# Substitutions in a minibinder against Rothia RNA pseudouridylate synthase

The target was RNA pseudouridylate synthase from Rothia.

Target sequence: MRRINRHLAPKPLPQRKGIDAVSFVLPDAGDPEDDTLGASTVLDYLVARFYPHQRSLFTSRFDRDEVKDASGQAVAPDAPLTGQKIWYYRELGVEKPVPFDMPVLYEDEWVLAIDKPHFLPTTPNGSFVAHTALTQLRVREINPDLIPIHRLDRATAGVVLFAKTPEARAPFQTMFQRREPTKTYEAVAAPVAGLEVGQSLTVRSRIDNQHGALQVAHTGVELLPGDTGPLPVETKAERRERRRSGASFEGLNAQSRITCLKVFKLAGGVLPAVSEANPALPLPAAGATLAHYLLEPHTGKTHQLRVHLAAAGAPIVGDVVYPAVLPIAEDEPALPLQLLARSLTFPHPFTGELVTVRSGRQLALTPQG

Starting binder sequence: GKLEEMKAELRELLADAEDSNDENDYFAFLTQLEEIEYKYKNVPPDYEAEKLAQKIEETVYDKEAIQ

Predicted starting complex, target first:
Amino acid sequence: MRRINRHLAPKPLPQRKGIDAVSFVLPDAGDPEDDTLGASTVLDYLVARFYPHQRSLFTSRFDRDEVKDASGQAVAPDAPLTGQKIWYYRELGVEKPVPFDMPVLYEDEWVLAIDKPHFLPTTPNGSFVAHTALTQLRVREINPDLIPIHRLDRATAGVVLFAKTPEARAPFQTMFQRREPTKTYEAVAAPVAGLEVGQSLTVRSRIDNQHGALQVAHTGVELLPGDTGPLPVETKAERRERRRSGASFEGLNAQSRITCLKVFKLAGGVLPAVSEANPALPLPAAGATLAHYLLEPHTGKTHQLRVHLAAAGAPIVGDVVYPAVLPIAEDEPALPLQLLARSLTFPHPFTGELVTVRSGRQLALTPQG
Amino acid sequence: GKLEEMKAELRELLADAEDSNDENDYFAFLTQLEEIEYKYKNVPPDYEAEKLAQKIEETVYDKEAIQ
């Protein structure tokens, strides 16, 4: 089955430097169920919804005819809100710089694996559009068809896969949906009380996304020695049947295995120089006792490994969101989140071979040999 | 007709996306959305169908945007 998005109507705006135009369906001011956010025009609505502090930058897109309708005609900024579909580029040209160093770890005809640096979003995310792994790789690899299959948190470094062709998209995304890949992560945090080197801890909990919040909701934490086997996961059919009955799923939905690999003292010569601009960032003291962990997520909930280590009493070093959101406005390259996607092992959908991809990175605080 | 079939498929996909809370599922939902749009490519544009498609995309990307 070939990818066929070429059989849809042409998009009114082309991909530009790896950036797709987005489409957006505006509210209809005549529909009482639509929320216009108090706006009466297309420009006012888009600014209120997406660019409340960047009006003048976004207004210039109308001057350049970079807001189009489905017929390819420029949309006037004072046009009324009639439920029309528009296309525009989200990128405004004012993004903060982030690292772009992305070594290729594996490549074949269908898939590209890279070693993502800390702080680079995998895909367009909030205020980052041009400065994402996807966007930069489309340009660097001269492949506008490059497609995300999974993602890491922006602050997390390590292995990420991308589909290279339309034909690879569904097989690789379905592979993840079936939970066929095996993932390992590494982290540096304080020692977990009672967890000795070589021992494992299973964390189970409930993680729910919270609309508009930086943190997930995290409840029902269970800390279990060793490996207790996986939580049952609802099938698609079971979820649909539960919805038809009107029931909510109320149980635990997240599980990670945490293994202590090493406990060590942080030497003075290893400590990073943290920017004076980030005084609220906790810096471990010289001589602090830390641990190096192997993390094996069973589920893929948002921020799961971060909240699970924090719930075990050992927040990951460099985490500005868990257990509490810190007043840190700027990335700190000298002390990033000490979380690394170390390896990804998967049954290749096209060749049948078991492929293992490993990051070449080391966390800044990991002891050197 | 075909429009109501398309909307029914979009509503089911939206429900799946809203009910899933797992990064392993999210990009497959976007591919399924494109498959629906291709299956019904000859159906004229419809405001409700386009709002459903938009809400599916927002469900996936809103979860990413909190990171």
């Amino acid at each position: 089955m070939r990818r066929i998005n070429r059989h849809l109507a042409p998009k009114p705006l082309p991909q530009r430097k790896g950036i797709d135009a987005v489409s957006f369906v505006l509210p209809d001011a005549g529909d009482p169920e639509d929320d216009t956010l108090g706006a009466s025009t297309v420009l006012d609505y888009l600014v209120a919804r997406f660019y409340p502090h960047q009006r003048s930058l976004f207004t210039s897109r109308f001057d350049r005819d970079e807001v189009k309708d489905a017929s390819g005609q420029a949309v006037a900024p004072d046009a009324p809100l009639t439920g029309q579909k528009i296309w525009y580029y989200r990128e405004l040209g004012v993004e903060k710089p982030v690292p772009f160093d992305m070594p290729v770890l594996y490549e074949d005809e269908w898939v590209l694996a890279i070693d993502k640096p800390h702080f680079l979003p995998t895909t367009p995310n909030g205020s980052f559009v041009a400065h994402t792994a996807l966007t930069q790789l489309r340009v660097r690899e001269i492949n506008p068809d490059l497609i995300p299959i999974h993602r890491l948190d922006r602050a997390t470094a390590g292995v990420v896969l991308f589909a290279k062709t339309p034909e690879a998209r569904a097989p690789f995304q379905t592979m993840f949906q079936r939970r066929e890949p095996t993932k390992t992560y590494e982290a540096v945090a304080a020692p977990v009380a009672g967890l000795e080197v070589g021992q494992s801890l299973t964390v189970r909990s409930r993680i729910d996304n919270q609309h508009g919040a930086l943190q997930v909701a995290h409840t029902g934490v269970e800390l279990l020695p060793g490996d207790t086997g996986p939580l049952p996961v609802e099938t698609k059919a079971e979820r649909r049947e539960r919805r038809r009955s009107g029931a909510s799923f109320e149980g635990l939905n997240a599980q990670s295995r945490i293994t202590c690999l090493k406990v060590f003292k942080l030497a003075g010569g290893v400590l990073p120089a943290v920017s004076e601009a980030n005084p609220a960032l906790p810096l471990p003291a010289a001589g602090a006792t830390l641990a190096h962990y192997l993390l094996e997520p069973h589920t893929g909930k948002t921020h799961q490994l971060r909240v699970h280590l924090a719930a075990a009493g050992a927040p990951i070093v460099g985490d500005v969101v868990y257990p509490a959101v810190l007043p840190i406005a700027e990335d700190e390259p000298a002390l990033p989140l000490q979380l690394l996607a170390r390896s990804l092992t998967f049954p290749h959908p096209f060749t049948g071979e078991l492929v293992t991809v490993r990051s070449g990175r080391q966390l800044a605080l990991t002891p050197q040999g | 007709g075909k429009l109501e079939e398309m909307k029914a498929e979009l509503r089911e996909l939206l429900a799946d996306a809203e009910d899933s809370n797992d990064e392993n599922d999210y990009f497959a939902f976007l591919t399924q959305l494109e498959e629906i749009e291709y299956k019904y490519k000859n159906v004229p544009p419809d405001y409700e169908a386009e709002k459903l498609a938009q809400k599916i995309e927002e469900t996936v990307y809103d979860k990413e945007a909190i990171q």

All structures and binding effects here are computed predictions that only experiments could confirm.

## Y26N

Tyr26, in the binder's second helix, only grazed the target's Arg151 and Asn209. Replacing it with asparagine was predicted to leave binding about the same, so the starting design remained the running best. Asn26 made no lasting contact with the target, which suggested that the aromatic ring had contributed little.

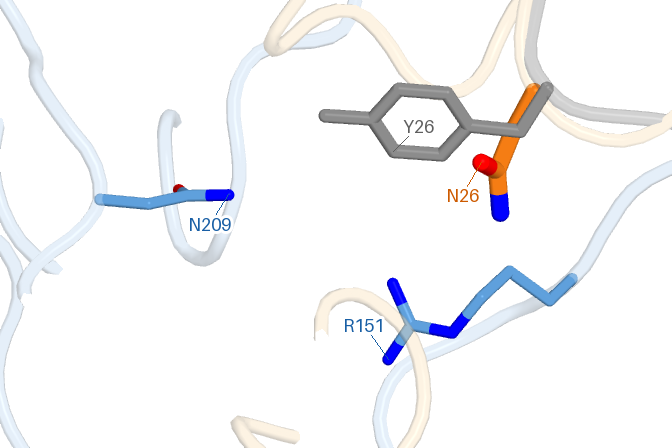
Y26N, with the old side chain in gray, the new one in orange, and target residues Arg151 and Asn209 in blue. Each close-up shows one of several predicted models, with close polar atoms joined by dashes; the description keeps to bonds found in a majority of the models.

## Q67T

At the binder's C-terminus, Gln67 rested against the target's Thr302 and His303. Threonine made no appreciable difference to predicted binding and was not kept. Thr67 lay against the target's Val321 instead, so the tail may simply have traded one modest contact for another.

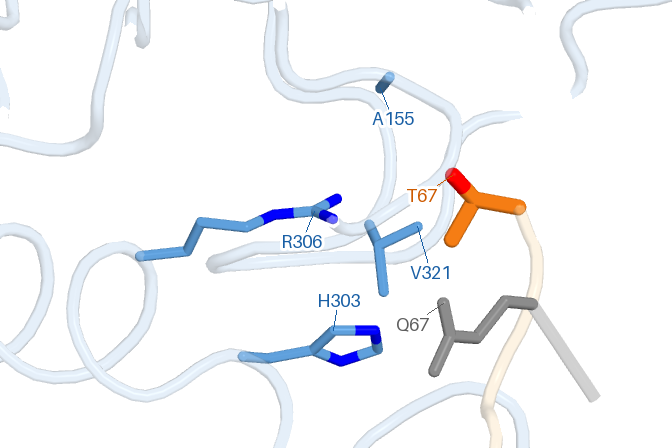
Q67T, with the old binder laid onto the new pose, beside target residues Ala155, His303, Arg306 and Val321.

## Y38N

The binder's Tyr38, late in the second helix, made only glancing contact with the target's His7 and Leu8. Asparagine here was predicted to boost binding, and this mutant became the running best. Asn38 settled against the target's Ile4. A small polar side chain may have fitted beside the target's N-terminal segment more easily than a bulky ring that found little to hold.

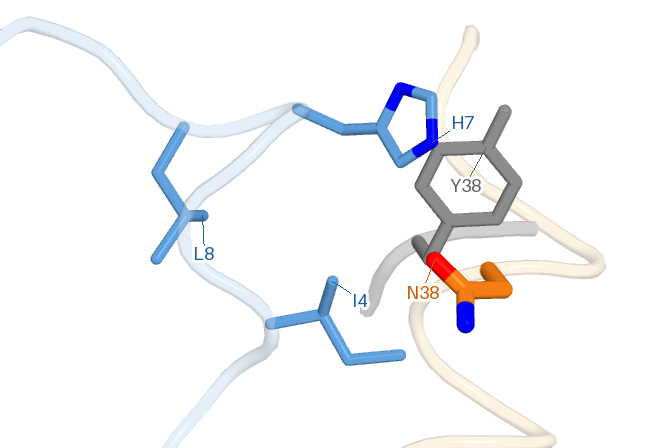
Y38N beside target residues Ile4, His7 and Leu8.

## A28L/E50L

Ala28, in the binder's second helix, touched the target's Gln177, while Glu50, in the third, formed a salt bridge with the target's Lys85. Placing leucine at both positions was predicted to boost binding, and the pair joined Y38N in the running best.

Leu28 reached across the target's Ala170, Gln173 and Gln177. Leu50 gave up the salt bridge but lay against the target's Val25 and Lys85. Both probably buried more nonpolar surface, which even glutamine and lysine offer along their carbon chains, though neither substitution could be credited alone.

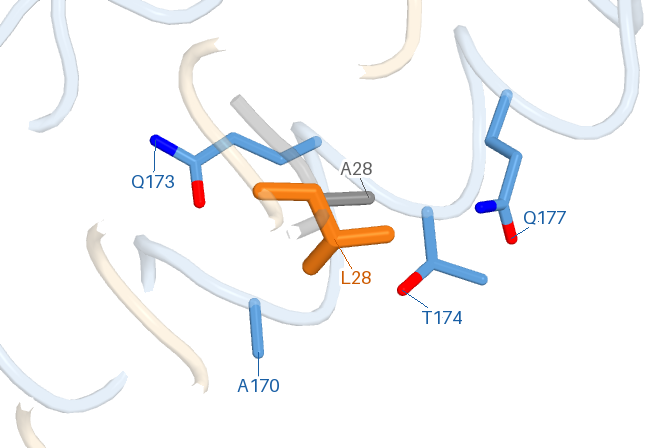
A28L among target residues Ala170, Gln173, Thr174 and Gln177.

## A15G

In the binder's first helix, Ala15 sat against the target's Arg243. Trimming it to glycine left predicted binding essentially unchanged, and alanine stayed. Gly15 hydrogen-bonded to the same arginine through its backbone, an interaction that needs no side chain, so the methyl group appeared dispensable.

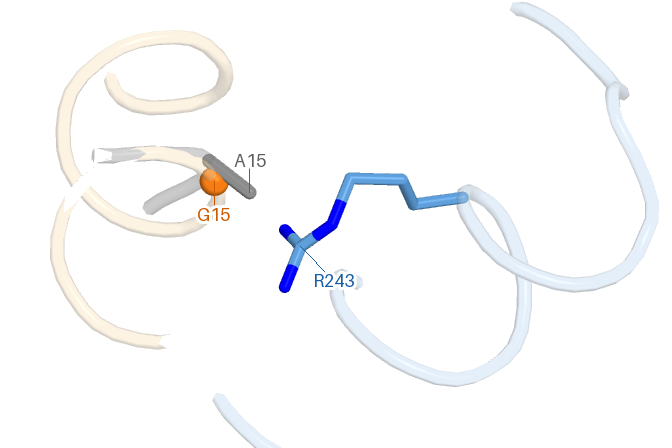
A15G next to the target's Arg243.

## A15L

This mutant enlarged the same binder alanine, beside the target's Arg243, to leucine. The predicted effect was neutral, and the running best stood. Leu15 both touched the arginine and made a backbone hydrogen bond to it. With glycine, alanine and leucine performing alike, size seemed to matter little here.

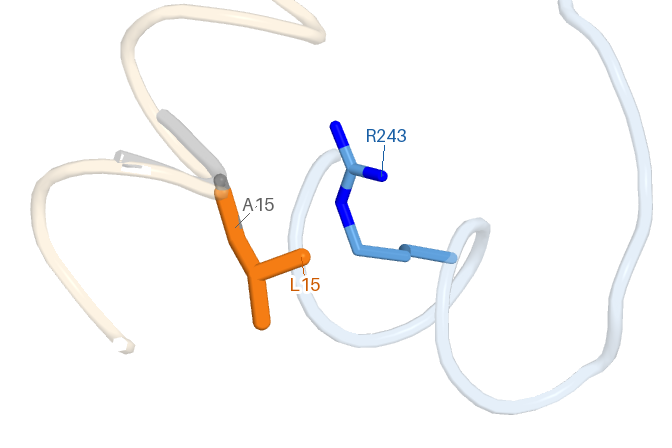
A15L next to the target's Arg243.

## F27L

Phe27, in the binder's second helix, nestled among the target's Thr123, Pro148, His150, Arg151 and Gln173. Leucine was predicted to bind about as well and was not adopted. Of those partners, Leu27 retained only Pro148 and His150, suggesting that hydrophobic contact with this part of the patch supplied most of the position's value.

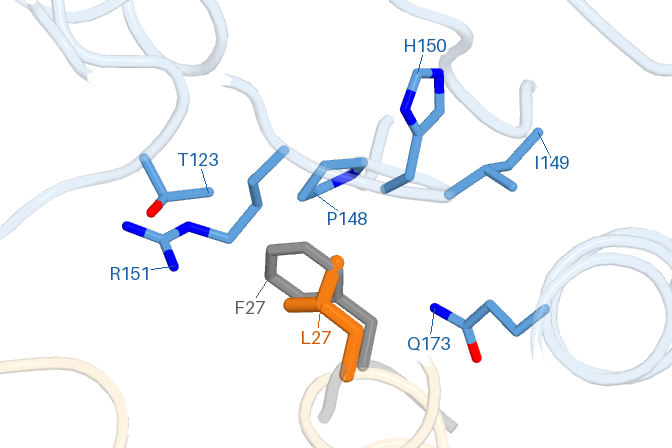
F27L among target residues Thr123, Pro148, His150, Arg151 and Gln173.

## Y47R

From the binder's third helix, Tyr47 lay against the target's Val25, Asp28, Asp34 and Gly83, hydrogen-bonding to Asp34 and the backbone of Asp28. Arginine was predicted neither to boost nor to diminish binding, so tyrosine remained. Arg47 formed a salt bridge with the target's Asp34 and hydrogen bonds to the backbone of Leu26 and Gly83. These polar contacts plausibly made up for the lost ring packing.

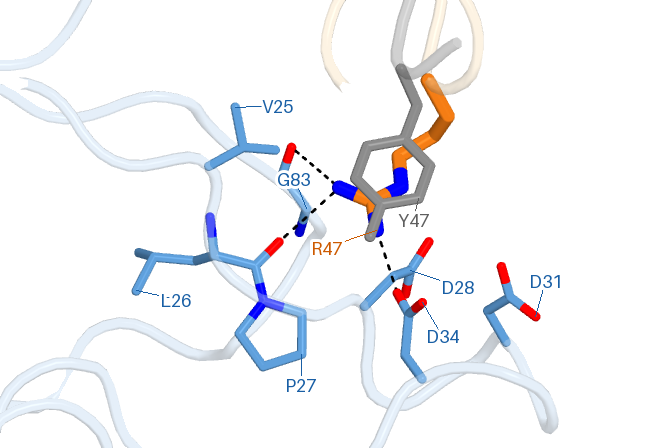
Y47R with target residues Val25, Leu26, Asp28, Asp34 and Gly83.

## A15L/N21D

The binder's Ala15 touched the target's Arg243, and Asn21, in the loop between the binder's first two helices, hydrogen-bonded to the backbone of the target's Ile207. Changing them to leucine and aspartate had little effect on predicted binding, and neither was kept.

Leu15 stayed against the arginine, while Asp21 bonded to the target's Asn253 and formed a salt bridge with Lys301. Meanwhile, the binder's Asp16 lost its salt bridge to the target's Arg243, so gains and losses may have cancelled.

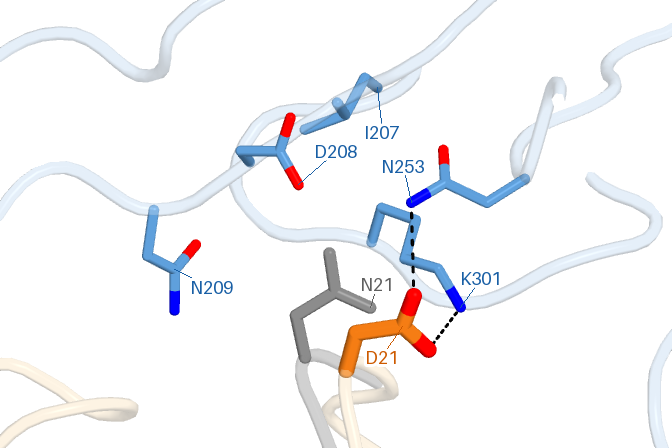
N21D near target residues Ile207, Asn253 and Lys301.

## N21Y/E34N

Here tyrosine replaced the binder's Asn21, which bonded to the target's Ile207 backbone, and asparagine replaced Glu34 of the second helix, which paired with the target's Arg169. Together they were predicted to diminish binding sharply, and the running best was retained.

Tyr21 merely brushed the target's Asn209, and Asn34 scarcely reached Arg169. The binder shifted on the target, and its Glu23 lost a backbone hydrogen bond to the target's Gly300. Removing polar anchors at two separate sites probably unsettled the second helix's placement, although the share of each substitution was unresolved.

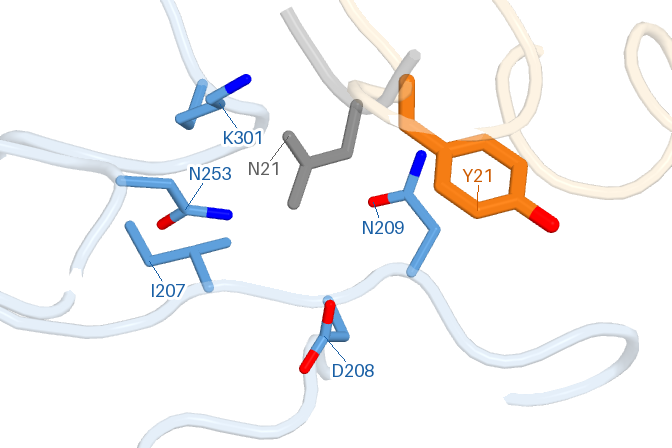
N21Y near target residues Ile207, Asp208, Asn209 and Lys301.

## L28K

The binder's Leu28 spanned the target's Ala170, Gln173 and Gln177. Lysine in its place was predicted to diminish binding and was set aside. Lys28 gained a hydrogen bond to Gln177 but lost touch with Ala170, and the binder's neighboring Phe27 no longer packed against the target's Gln173. This stretch of target helix seemed to prefer branched, nonpolar bulk to a charge that is costly to withdraw from water.

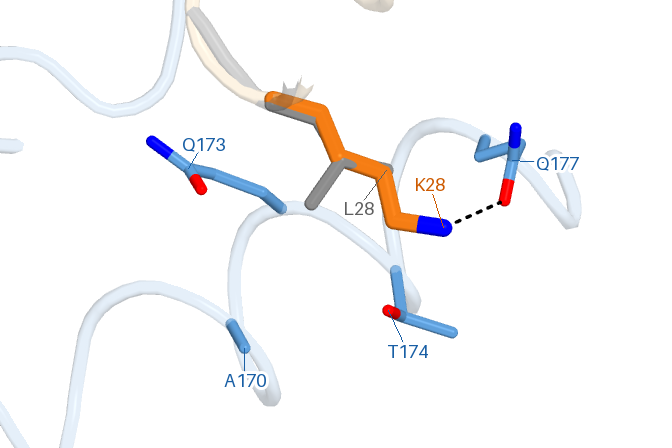
L28K among target residues Ala170, Gln173, Thr174 and Gln177.

## A15D/T31L

The binder's Ala15 rested on the target's Arg243, while Thr31, in the second helix, touched the target's Ala170 and hydrogen-bonded to Gln173. Introducing aspartate and leucine, respectively, diminished predicted binding, so neither was carried forward.

Asp15 touched Arg243 without forming a salt bridge. Leu31 contacted the target's Arg169 and Ala170 but lost the hydrogen bond, and the binder's Leu28 came away from Ala170 and Gln173. Disruption by the larger Leu31 was a plausible cause, but aspartate, which tends to destabilize the middle of a helix, could also have contributed.

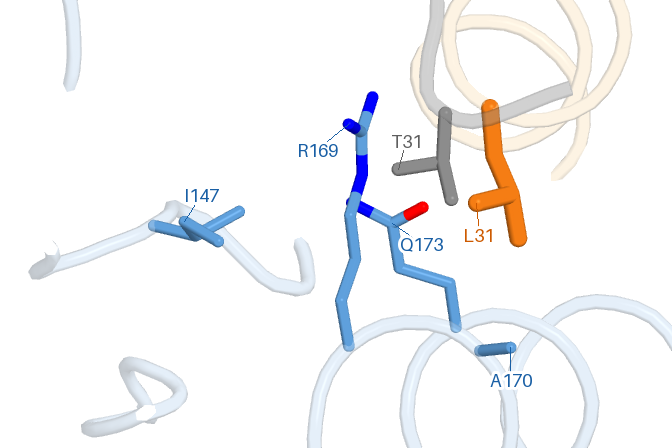
T31L with target residues Ile147, Arg169, Ala170 and Gln173.

## L33S

Leu33, in the binder's second helix, had no persistent partner on the target. With serine there, predicted binding held steady, and the running best did not change. Ser33 likewise stayed clear of the target, consistent with a position outside the interface.

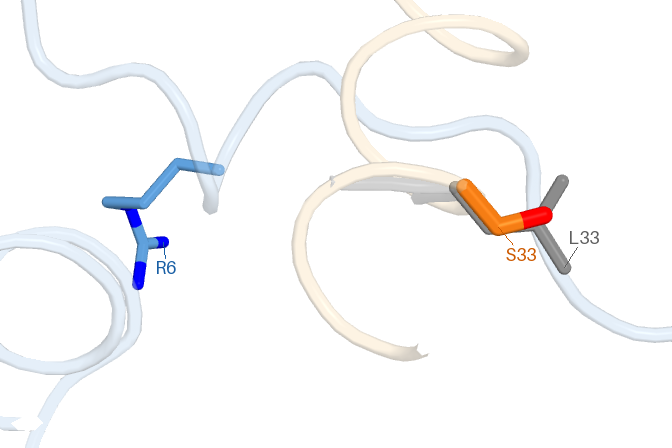
L33S with the target's Arg6.

## F27L/E37Q

This mutant combined leucine at the binder's Phe27, which occupied the target patch around Pro148 and His150, with glutamine at Glu37, a second-helix residue lacking stable target contacts. No clear change in binding was predicted, and both were left behind. Leu27 again held the target's Pro148 and His150, while Gln37 only skimmed Lys85. The resemblance to F27L alone suggested that the charge at position 37 mattered little.

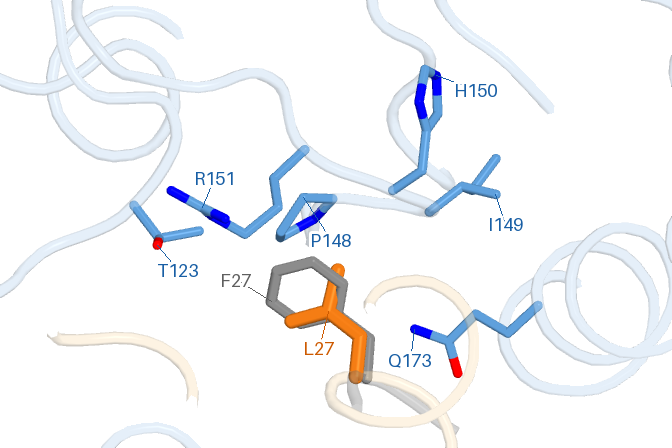
F27L beside target residues Thr123, Pro148, Ile149, His150, Arg151 and Gln173.

## L33V/N38D

In the running best at this stage, neither Leu33 nor Asn38 of the binder's second helix engaged the target consistently. Valine and aspartate at these positions gave comparable predicted binding and were not adopted. Val33 remained out of contact, and Asp38 lightly touched the target's His7. This fitted the idea that Y38N had helped by removing bulk more than by adding a specific bond.

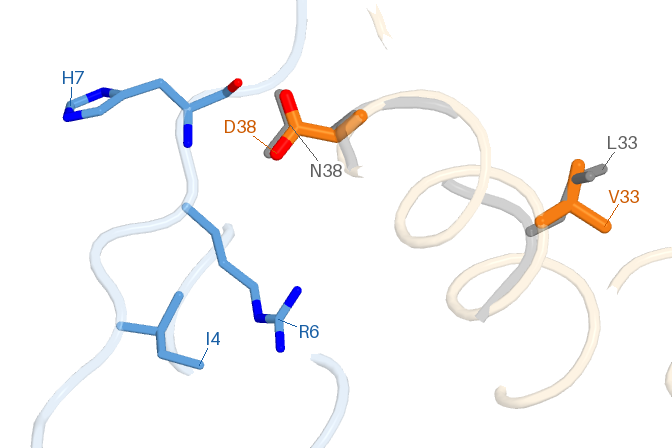
N38D and L33V with target residues Ile4, Arg6 and His7.

## E64M

Glu64, in the binder's third helix, lay against the target's Arg151 and formed a salt bridge with it. Methionine was predicted to boost binding, making this mutant the running best.

Met64 still packed against Arg151 and hydrogen-bonded to it through the binder's backbone. The binder's Gln67 gained a backbone hydrogen bond with the target's Arg154, and the binder's Glu23 no longer sat close to the like-charged target residue Asp153. Because Glu23 already paired with Arg151, a flexible nonpolar chain along the arginine may have been worth more than a second negative charge.

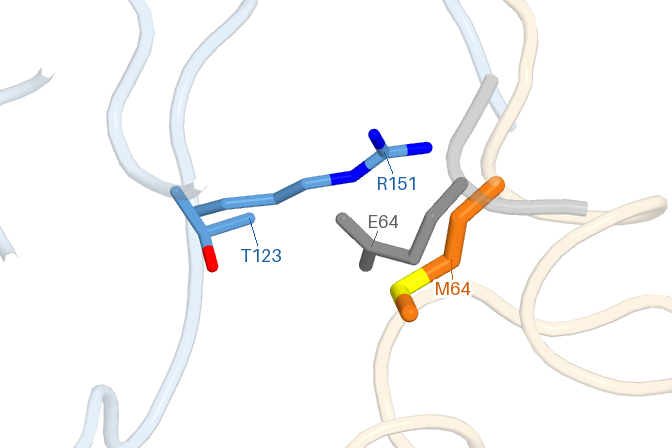
E64M beside target residues Thr123 and Arg151.

## The design carrying A28L/Y38N/E50L/E64M

The best design overall combined these four substitutions, which together were predicted to boost binding greatly over the starting design. Its interface was modelled with confidence.

Final binder sequence: GKLEEMKAELRELLADAEDSNDENDYFLFLTQLEEIENKYKNVPPDYEALKLAQKIEETVYDKMAIQ

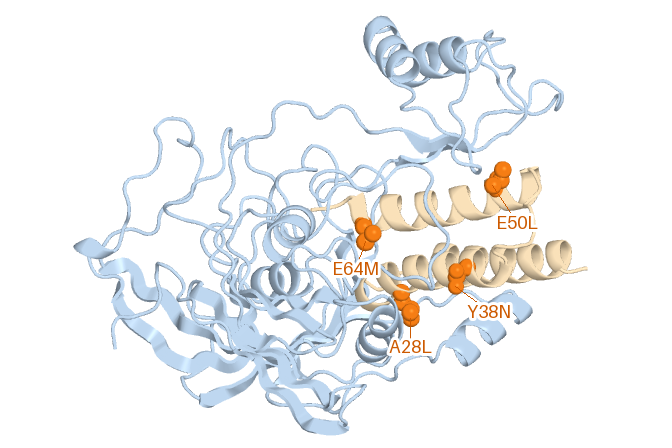
The whole final complex, with the target in pale blue, the binder in pale orange and the A28L/Y38N/E50L/E64M side chains as orange spheres.

## What this target wants from a binder

The predictions favored a second helix with a hydrophobic center. Binder position 27 accepted phenylalanine or leucine against the target's Pro148 and His150, and leucine suited position 28, across the target's Ala170, Gln173 and Gln177. Polar binder residues flanked this center: Asn21 bonded to the target's Ile207 backbone, Glu23 to Arg151 and Gly300, Thr31 to Gln173, and Glu34 to Arg169.

On the binder's first helix, the acidic Glu12, Asp16 and Asp19 met a target cluster of Arg240, Arg242 and Arg243, although none of these acids was varied. On the third, the predictions favored methionine over glutamate at position 64, and leucine at position 50, beside the target's Val25 and Lys85, at least in company with Leu28. Binder position 47 took either tyrosine or arginine near the target's Asp34. Back on the second helix, a small polar residue was preferred to tyrosine at position 38, while the substitutions tried at positions 33 and 37 made little difference.

The predictions argued against lysine at position 28, the A15D/T31L pair and, above all, N21Y/E34N. More broadly, they favored close nonpolar packing with the surrounding polar anchors left intact, and a new salt bridge or hydrogen bond was no guarantee of stronger predicted binding.